Edits to a nanobody against a bacterial spermine/spermidine acetyltransferase

The target was a bacterial spermine/spermidine acetyltransferase: MQISVGTPEFVRYRAAQLYDVAFGSKLALAVPDEKQRIDMLAKGFVLEHSIAAITNGELVGLAGFPTPDGSLTSGIGYRSLLSDFGFLGGNRAALVFSVYDRESRKGELLMDGIVVDASCRGQGIGTQLFSSLIKLAIERGYSTIRLDVIDTNPAARRLYERLGFVATKTERFEFLRWLLGFGASTTMIYSLQSSDP

The starting nanobody, numbered sequentially along its chain, was: QVQLQESGGGLVQAGGSLRLSCAASGNISSSNLMGWYRQAPGKEREFVAGIMDSITFYADSVKGRFTISRDNAKNTVYLQMNSLKPEDTAVYYCAAFDLDSYSDYWGQGTQVTVSS

A model of the two together, with the target as the first chain:
């Protein structure tokens, strides 16, 4: 198994499929059709903002990491949404995506979720992706790692708390739960030991 | 099924040292994230230390005093506890985490008692 910082171009479409398995239900309100959603993701991925796990030329795991310069999904622009889905569909998609939009601060590495191919789970792929992200953060001089956990994934929150991440802020959108499938997001922060601000 | 067995707990004087061991058996990858937690009477379980590959994590309350390590050949994780304080008295739990499925596994716990 090979870990690649920056997902290789030859697995771009597979990365979109894998990402959609994990996050597609949240995006389905924006783009209900699975094929269209995967095509949008593949078109809009900025692969340099991701880490890929590859075995025998096959993508088996993926993690995104937004920075102030961009994110894995930052190539999905407002005009592209209008062009692909029309005025109503495009604006609905833009609204859903705006809820996932997260600002990063200098010295802070954000983390998107980790997704592992269902057929390859139980092999420590997620741990290796996370370990690589931490190594990347240290190498690039980040002082903190930040992640956001939605209220419908309490297992992930418990896991990160067990790693020493500290919940700092919970943002609530209960009035949008019917649209998003979740009603709150909690920001969690871990300070890197070897980093000076 | 993954099973974790802690050992090495006991009674020790303040300023002393203990080394906890956690032997993992079953279908668990040597690359899995593992850690130590503790629960004092009347308190919530709290994170102590974690190890992921070669990267280690510590709670602020134990930094500089505790060291986590892993022996992949023995599938065992250790917690070296130095400069022990009465407030370190707790049941210490080993845990393993599977980030592929966000699943966790826990040991039964081992008692550490630090007398003044």
């Amino acid at each position: 198994m090979q870990i690649s910082v920056g997902t290789p171009e030859f697995v771009r479409y597979r990365a979109a499929q894998l990402y959609d398995v994990a996050f597609g239900s949240k995006l389905a309100l924006a783009v209900p059709d699975e094929k269209q959603r995967i095509d949008m993701l593949a078109k809009g991925f900025v692969l340099e903002h991701s880490i890929a796990a590859i075995t025998n030329g096959e993508l088996v795991g993926l993690a995104g990491f937004p920075t102030p310069d961009g994110s894995l999904t930052s190539g999905i622009g407002y005009r592209s949404l209008l062009s692909d889905f029309g005025f109503l569909g495009g604006n609905r998609a833009a609204l859903v995506f705006s809820v996932y939009d997260r600002e990063s601060r200098k010295g802070e590495l954000l983390m998107d979720g980790i997704v592992v191919d269902a057929s390859c789970r139980g092999q420590g792929i997620g741990t290796q992706l996370f370990s690589s992200l931490i190594k990347l953060a240290i190498e690039r001089g980040y002082s903190t790692i930040r992640l956001d956990v939605i209220d419908t994934n309490p297992a992930a929150r418990r896991l990160y708390e067990r790693l020493g991440f500290v919940a700092t802020k919970t943002e609530r959108f209960e009035f949008l739960r019917w649209l998003l499938g979740f009603g709150a997001s909690t920001t969690m922060i871990y300070s890197l030991q070897s980093s000076d601000p | 099924q993954v099973q974790l067995q802690e050992s090495g707990g006991g009674l020790v004087q303040a300023g002393g040292s203990l080394r906890l061991s956690c032997a993992a058996s079953g279908n668990i990858s040597s690359s899995n994230l593992m850690g130590w937690y503790r629960q004092a009477p009347g308190k919530e379980r709290e994170f102590v230390a974690g190890i992921m590959d070669s990267i280690t994590f510590y709670a602020d309350s134990v930094k500089g005093r505790f060291t986590i390590s892993r022996d992949n050949a023995k599938n065992t994780v250790y917690l070296q506890m130095n400069s022990l304080k009465p407030e370190d008295t707790a049941v210490y739990y080993c845990a393993a985490f599977d980030l592929d499925s966000y699943s966790d596994y826990w040991g039964q716990g081992t008692q550490v008692t630090v007398s003044s």

All structures and effects described here were computed, with each outcome resting on an assessment of a predicted interface and none on measurement.

When the binder edit Asp100 to Ala was introduced in CDR3, the predicted complex was weaker. Neither version could be placed reliably on the target, so no contact explained the loss, and the starting design remained the template.

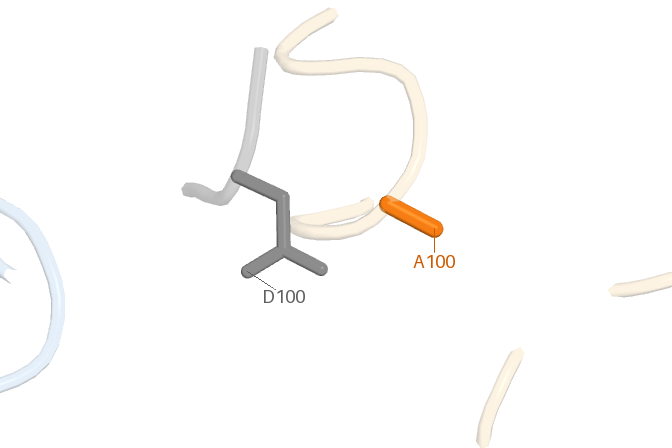
Asp100 to Ala, with the old binder laid onto the new pose, the old side chain gray, the new one orange, and no target residue (otherwise blue) near enough to draw. Dashes in these pictures mark polar contacts in a single prediction; the text goes by what most predictions agree on, which may be fewer bonds.

The expected effect on affinity of Phe97 to Met, also in CDR3, was detrimental. Again there was no trustworthy pose to interpret, and the edit was dropped.

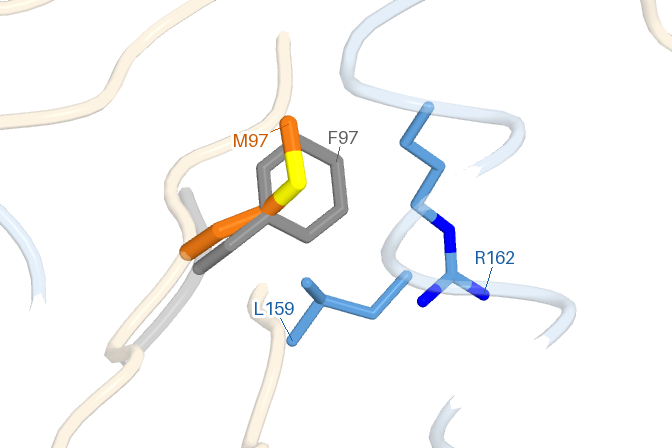
Phe97 to Met, with target Leu159 and Arg162.

Carrying Ile55 to Val in CDR2, the nanobody was predicted to bind more weakly than the template. Valine is one carbon smaller, but with the placement still uncertain, the loss could not be traced to a contact.

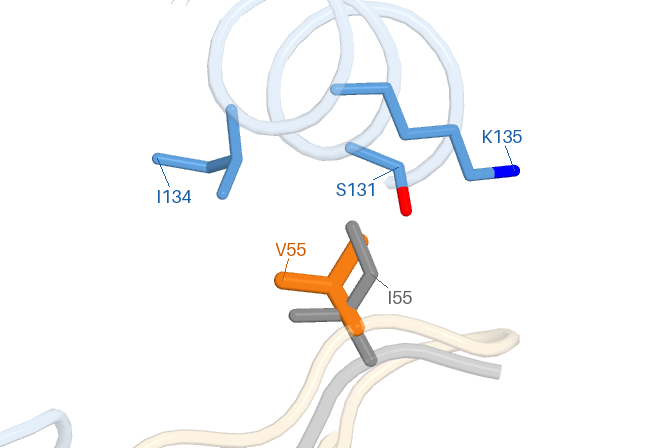
Ile55 to Val, with target Ser131, Ile134 and Lys135.

When Leu33 to Phe was introduced in CDR1, the modelled complex was tighter. The binder now had a well-defined pose, with the new ring against target Leu163. A larger hydrophobic face probably helped seat it on that helix, and this variant became the template.

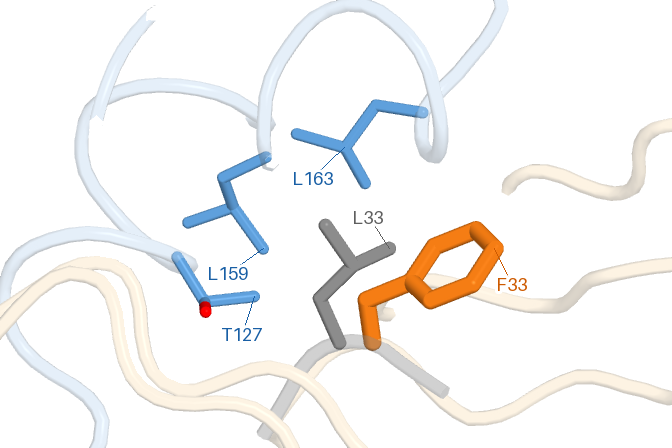
Leu33 to Phe, with target Thr127, Leu159 and Leu163.

The predicted effect of Ile55 to Thr was severely detrimental. Isoleucine had rested on target Ser131, Ile134 and Lys135, along one face of a helix, and with threonine the pose became uncertain. That patch seemed to need more nonpolar surface than a small hydroxyl-bearing side chain could offer.

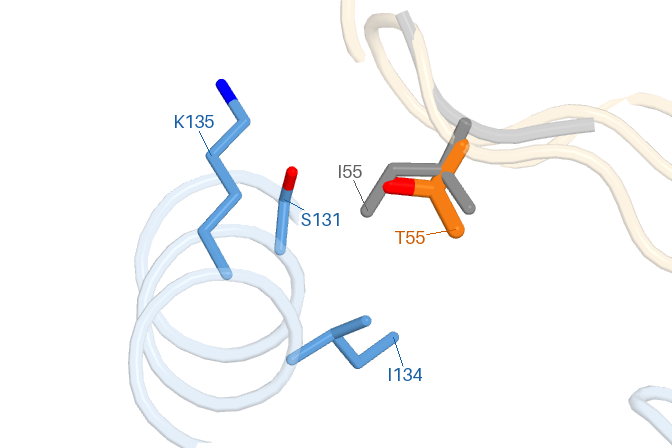
Ile55 to Thr, with target Ser131, Ile134 and Lys135.

Carrying Asp100 to Glu, the binder was expected to be far weaker than the template. Aspartate had lain against target Val116 and Arg121 and hydrogen bonded to the backbone of target Gly122, Gln123 and Gly126. Glutamate left no reliable pose. Since the charge was unchanged, the extra methylene probably put the carboxylate out of register with those backbone groups.

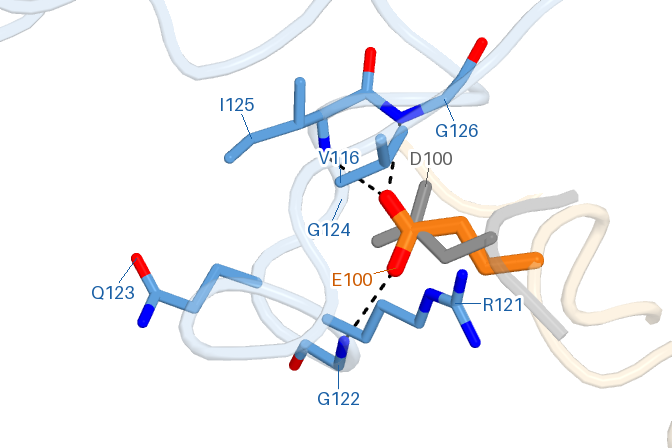
Asp100 to Glu, with target Val116 and Arg121 through Gly126.

When Ile55 to Phe was introduced, the computed complex was much tighter. The ring met the same target residues, Ser131, Ile134 and Lys135, presumably covering them more fully. Elsewhere, binder Asn27 gained a hydrogen bond to target Gln123, and binder Ser29 and Asn32 bonded to the backbone of target Gly122, while binder Tyr37, Met52 and Phe97 gave up contacts. Some of the benefit may therefore have come from CDR1 settling onto the target loop. This became the template.

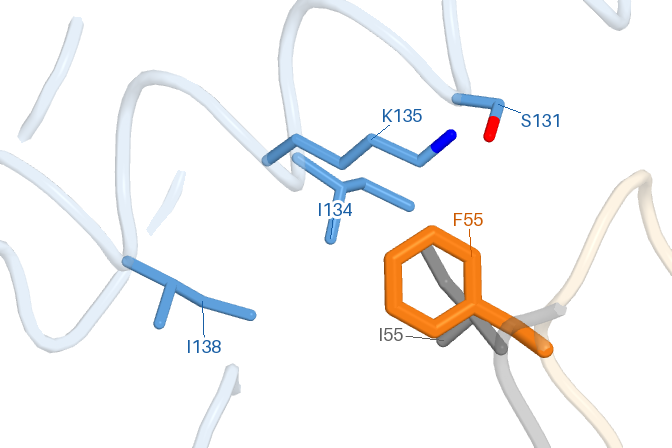
Ile55 to Phe, with target Ser131, Ile134, Lys135 and Ile138.

The expected effect of Ser101 to Tyr in CDR3 was strongly detrimental. Serine had made no lasting contact, whereas tyrosine leaned on target Arg121 and Gly122. Binder Tyr37 and Phe57 gained contacts, but binder Asn27 and Ser29 lost their hydrogen bonds to the target loop. In this template, the added ring may have crowded CDR1 away from that loop.

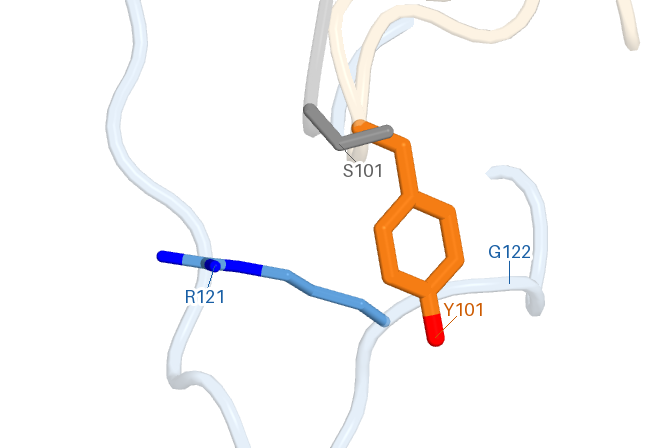
Ser101 to Tyr, with target Arg121 and Gly122.

Carrying Asn32 to Thr in CDR1, the nanobody was a weaker predicted binder than the template. Asparagine had hydrogen bonded to the backbone of target Gly122, while threonine only grazed target Gly124 and Thr127. Backbone hydrogen bonds from binder Asn27, Ser29 and Phe33 also disappeared. Despite gains elsewhere, the shorter side chain apparently could not hold CDR1 in place.

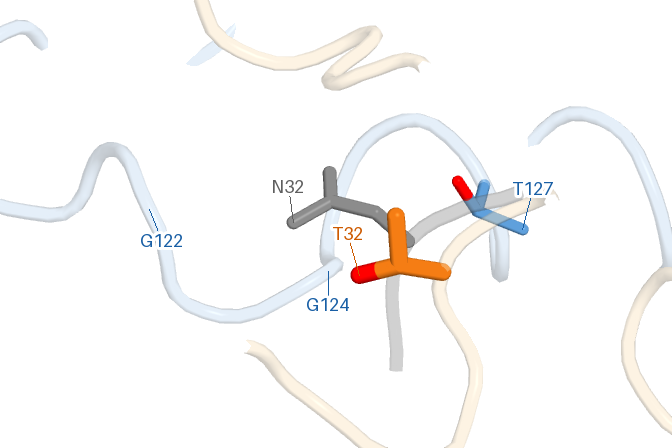
Asn32 to Thr, with target Gly122, Gly124 and Thr127.

When Asp104 to Glu was introduced in CDR3, the predicted complex was tighter. Aspartate had formed a salt bridge with target Arg162, and glutamate engaged both that residue and target Arg158. The extra reach probably suited this basic patch, and the edit was carried forward.

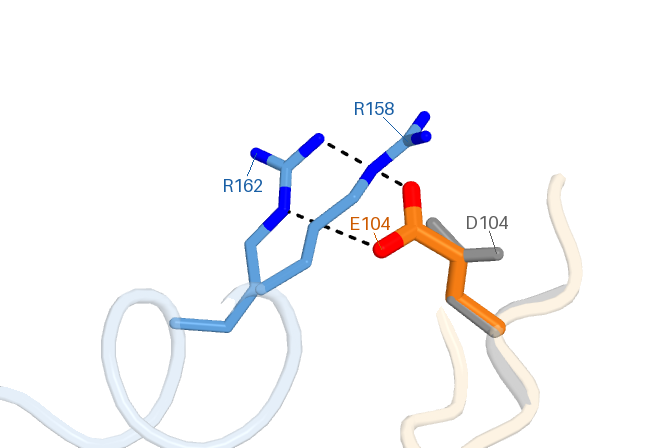
Asp104 to Glu, with target Arg158 and Arg162.

The computed effect on affinity of Ser29 to Glu in CDR1 was highly detrimental. Serine had sat against target Gln123 and shared a main-chain hydrogen bond with target Gly122. Glutamate touched target Gln123 and Gly124 but lost that bond, and binder Asn32, Phe33 and Asp53 lost their previous hydrogen bonds as other contacts formed. A long, charged side chain may have disturbed the close approach of the two backbones.

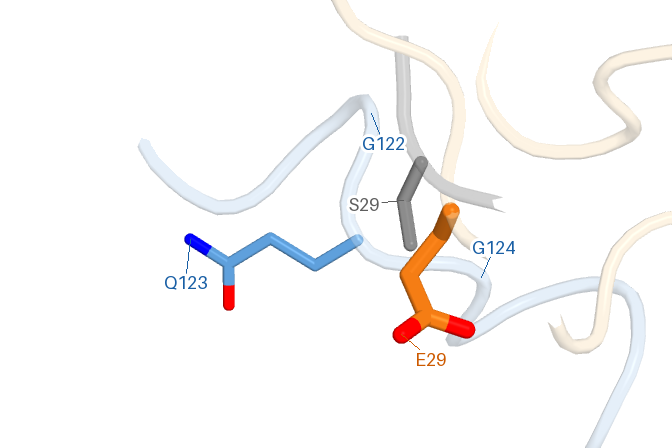
Ser29 to Glu, with target Gly122, Gln123 and Gly124.

Carrying Phe57 to Asn in CDR2 together with Ser101 to Tyr and Tyr102 to Gly in CDR3, the binder was predicted to be stronger than the template. The pose shifted, and binder residue 57 exchanged target Ser195 for Tyr190. Binder Tyr102 had covered target Ala155, Ala156 and Tyr160; now binder Tyr101 lay on target Ala155, Ala156 and Leu159, while the glycine just brushed target Arg121. Binder Ser31 and Tyr37 gained contacts with target Gln128 and Arg162, respectively, although binder Ser29, Asn32 and Phe33 lost hydrogen bonds.

Removing the neighboring ring may have let Tyr101, unfavorable on its own, take over the helical patch, but no single edit could be given the credit. All three entered the template.

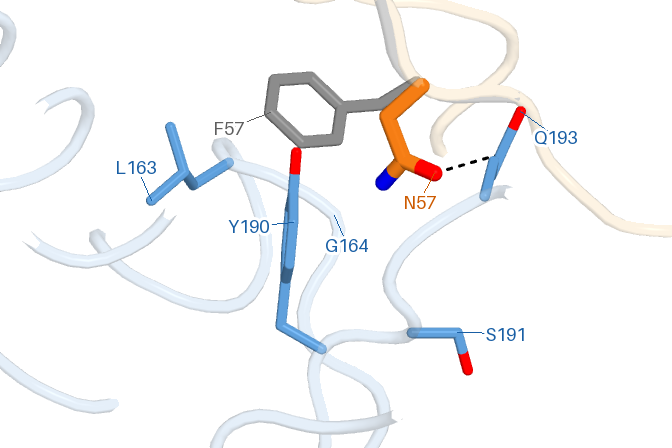
Phe57 to Asn, with the old binder laid onto the new pose, beside target Leu163, Gly164, Tyr190, Ser191 and Gln193.

When Phe33 to Trp was introduced, the modelled complex was much weaker. Both rings rested on target Leu163, but amid other rearrangements binder Asp53 lost its salt bridge with target Lys135, and binder Trp106 left target Arg162. The indole was probably too bulky to fit without displacing other parts of the interface.

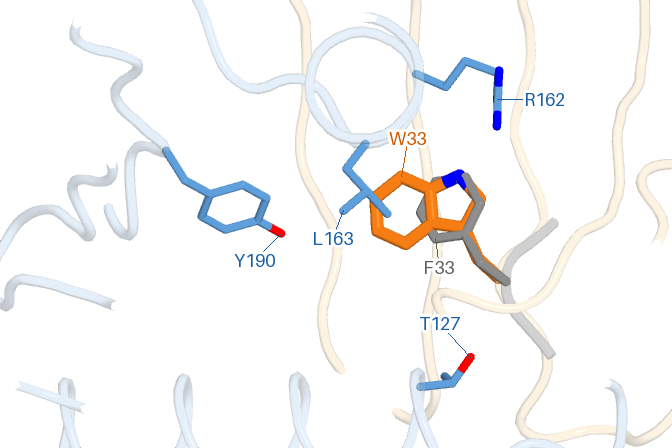
Phe33 to Trp, with target Thr127, Arg162, Leu163 and Tyr190.

For Thr56 to Ser in CDR2, essentially no effect on affinity was expected. Threonine had only skimmed target Gln193 and Asp196, and serine stayed in marginal contact with Gln193. The methyl group seemed to matter little at this edge, and the template was kept.

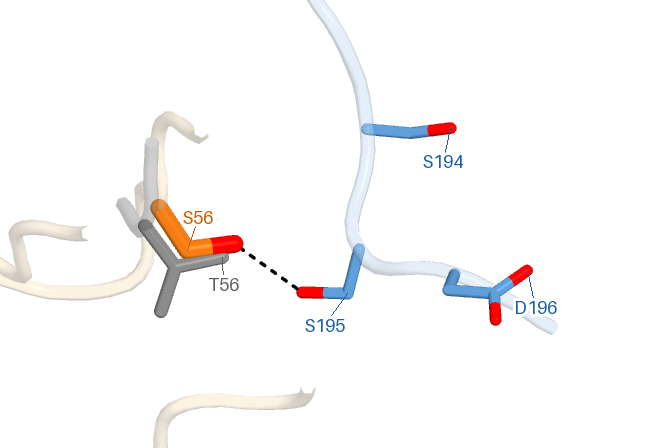
Thr56 to Ser, with target Ser194, Ser195 and Asp196.

Carrying Ser29 to Leu, the nanobody was predicted to bind about as well as the template, which stayed unchanged. By now serine made only glancing contact with target Gln123 and Gly124, and leucine found no steady partner. With its backbone hydrogen bond already gone after the pose shift, this position probably had little left to lose.

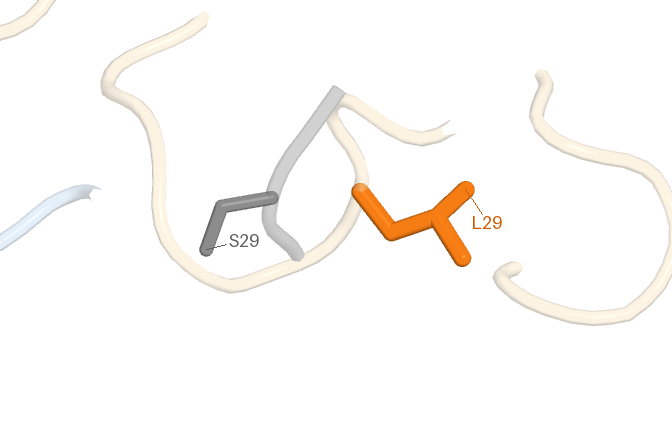
Ser29 to Leu, with the old binder laid onto the new pose and no target residue near enough to draw.

When Met52 to Val, Phe97 to Ile and Leu99 to Met were introduced together, the computed complex was about as tight as before. Binder residue 52 lost its packing against target Phe130, binder residue 97 moved from target Leu159 and Arg162 to Leu163, and binder residue 99 kept target Gly126, Thr127, Phe130 and Leu163. Binder Asp100 gained hydrogen bonds, while binder Asp53 and Asp98 lost polar contacts. Gains and losses may have cancelled, but the individual effects could not be separated, and none of the edits was retained.

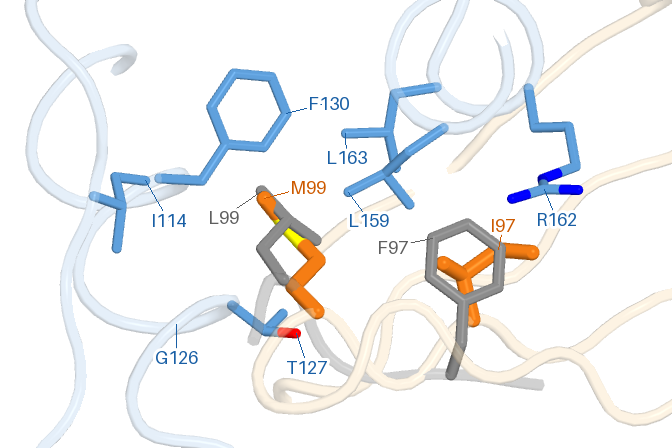
Leu99 to Met and Phe97 to Ile, with target Ile114, Gly126, Thr127, Phe130, Leu159, Arg162 and Leu163.

The predicted effect of Thr56 to Tyr was negligible. Where threonine had hardly reached the target, tyrosine lay against target Ser194 and Pro197 and hydrogen bonded to the Ser194 backbone. Contacts with this possibly mobile chain end seemed to be worth little, and threonine stayed.

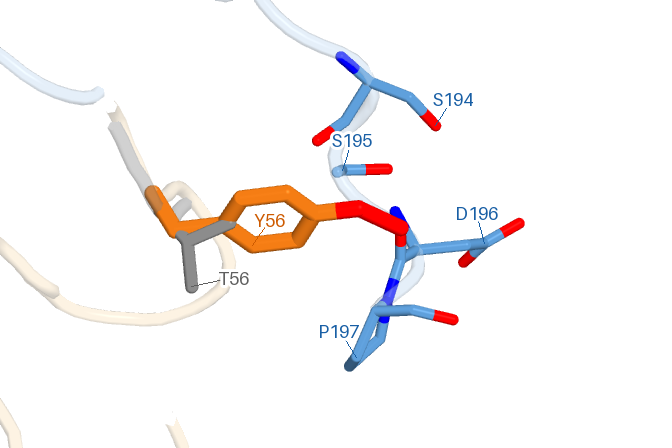
Thr56 to Tyr, with target Ser194 through Pro197.

Carrying Glu104 to Arg, the binder was expected to be far weaker than the template. Glutamate had packed against target Arg162 and formed a salt bridge with it, whereas the arginine variant could not be placed with confidence. Reversing the charge most likely turned attraction into repulsion.

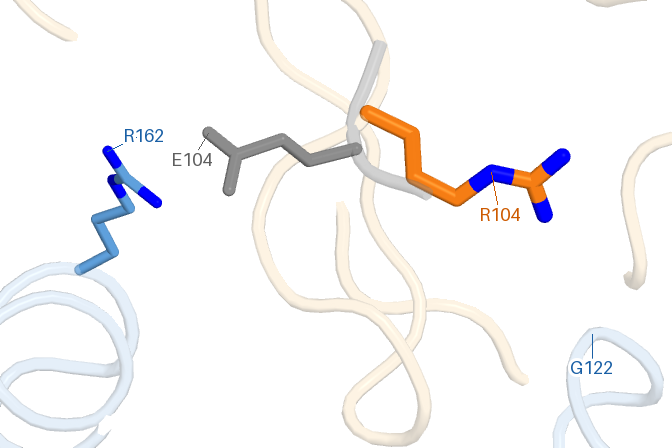
Glu104 to Arg, with target Gly122 and Arg162.

The best design overall combined Leu33 to Phe, Ile55 to Phe, Phe57 to Asn, Ser101 to Tyr, Tyr102 to Gly and Asp104 to Glu. It had a confidently modelled interface and was predicted to bind far better than the starting nanobody.

Its sequence was: QVQLQESGGGLVQAGGSLRLSCAASGNISSSNFMGWYRQAPGKEREFVAGIMDSFTNYADSVKGRFTISRDNAKNTVYLQMNSLKPEDTAVYYCAAFDLDYGSEYWGQGTQVTVSS

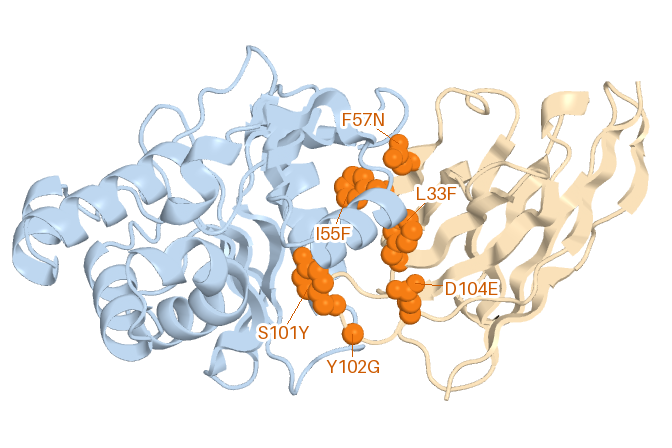
The whole final complex, with the target pale blue, the binder pale orange and the side chains that differ from the start as orange spheres.

Taken together, the predictions favored a binder that laid well-sized hydrophobic side chains on the target's helices. That meant Phe33 on target Leu163 and Phe55 on target Ser131, Ile134 and Lys135, with binder Met52, Phe97 and Leu99 covering the surface around target Phe130, Leu159 and Leu163. Binder Tyr101 near target Ala155 and Ala156 was favored only in the company of Gly102 and Asn57.

They also favored precisely placed polar groups. Binder Asn32, Asp98 and Asp100 hydrogen bonded to the target backbone from Gly122 to Thr127, while binder Glu104 paired with target Arg162 and binder Asp53 with target Lys135. The binder changes to avoid were smaller or polar residues at 55, tryptophan at 33, methionine at 97, threonine at 32, alanine or glutamate at 100, a positive charge at 104, and glutamate at 29 while that residue lay against the target loop. Position 56 tolerated both a smaller and a larger side chain, but neither brought a predicted gain.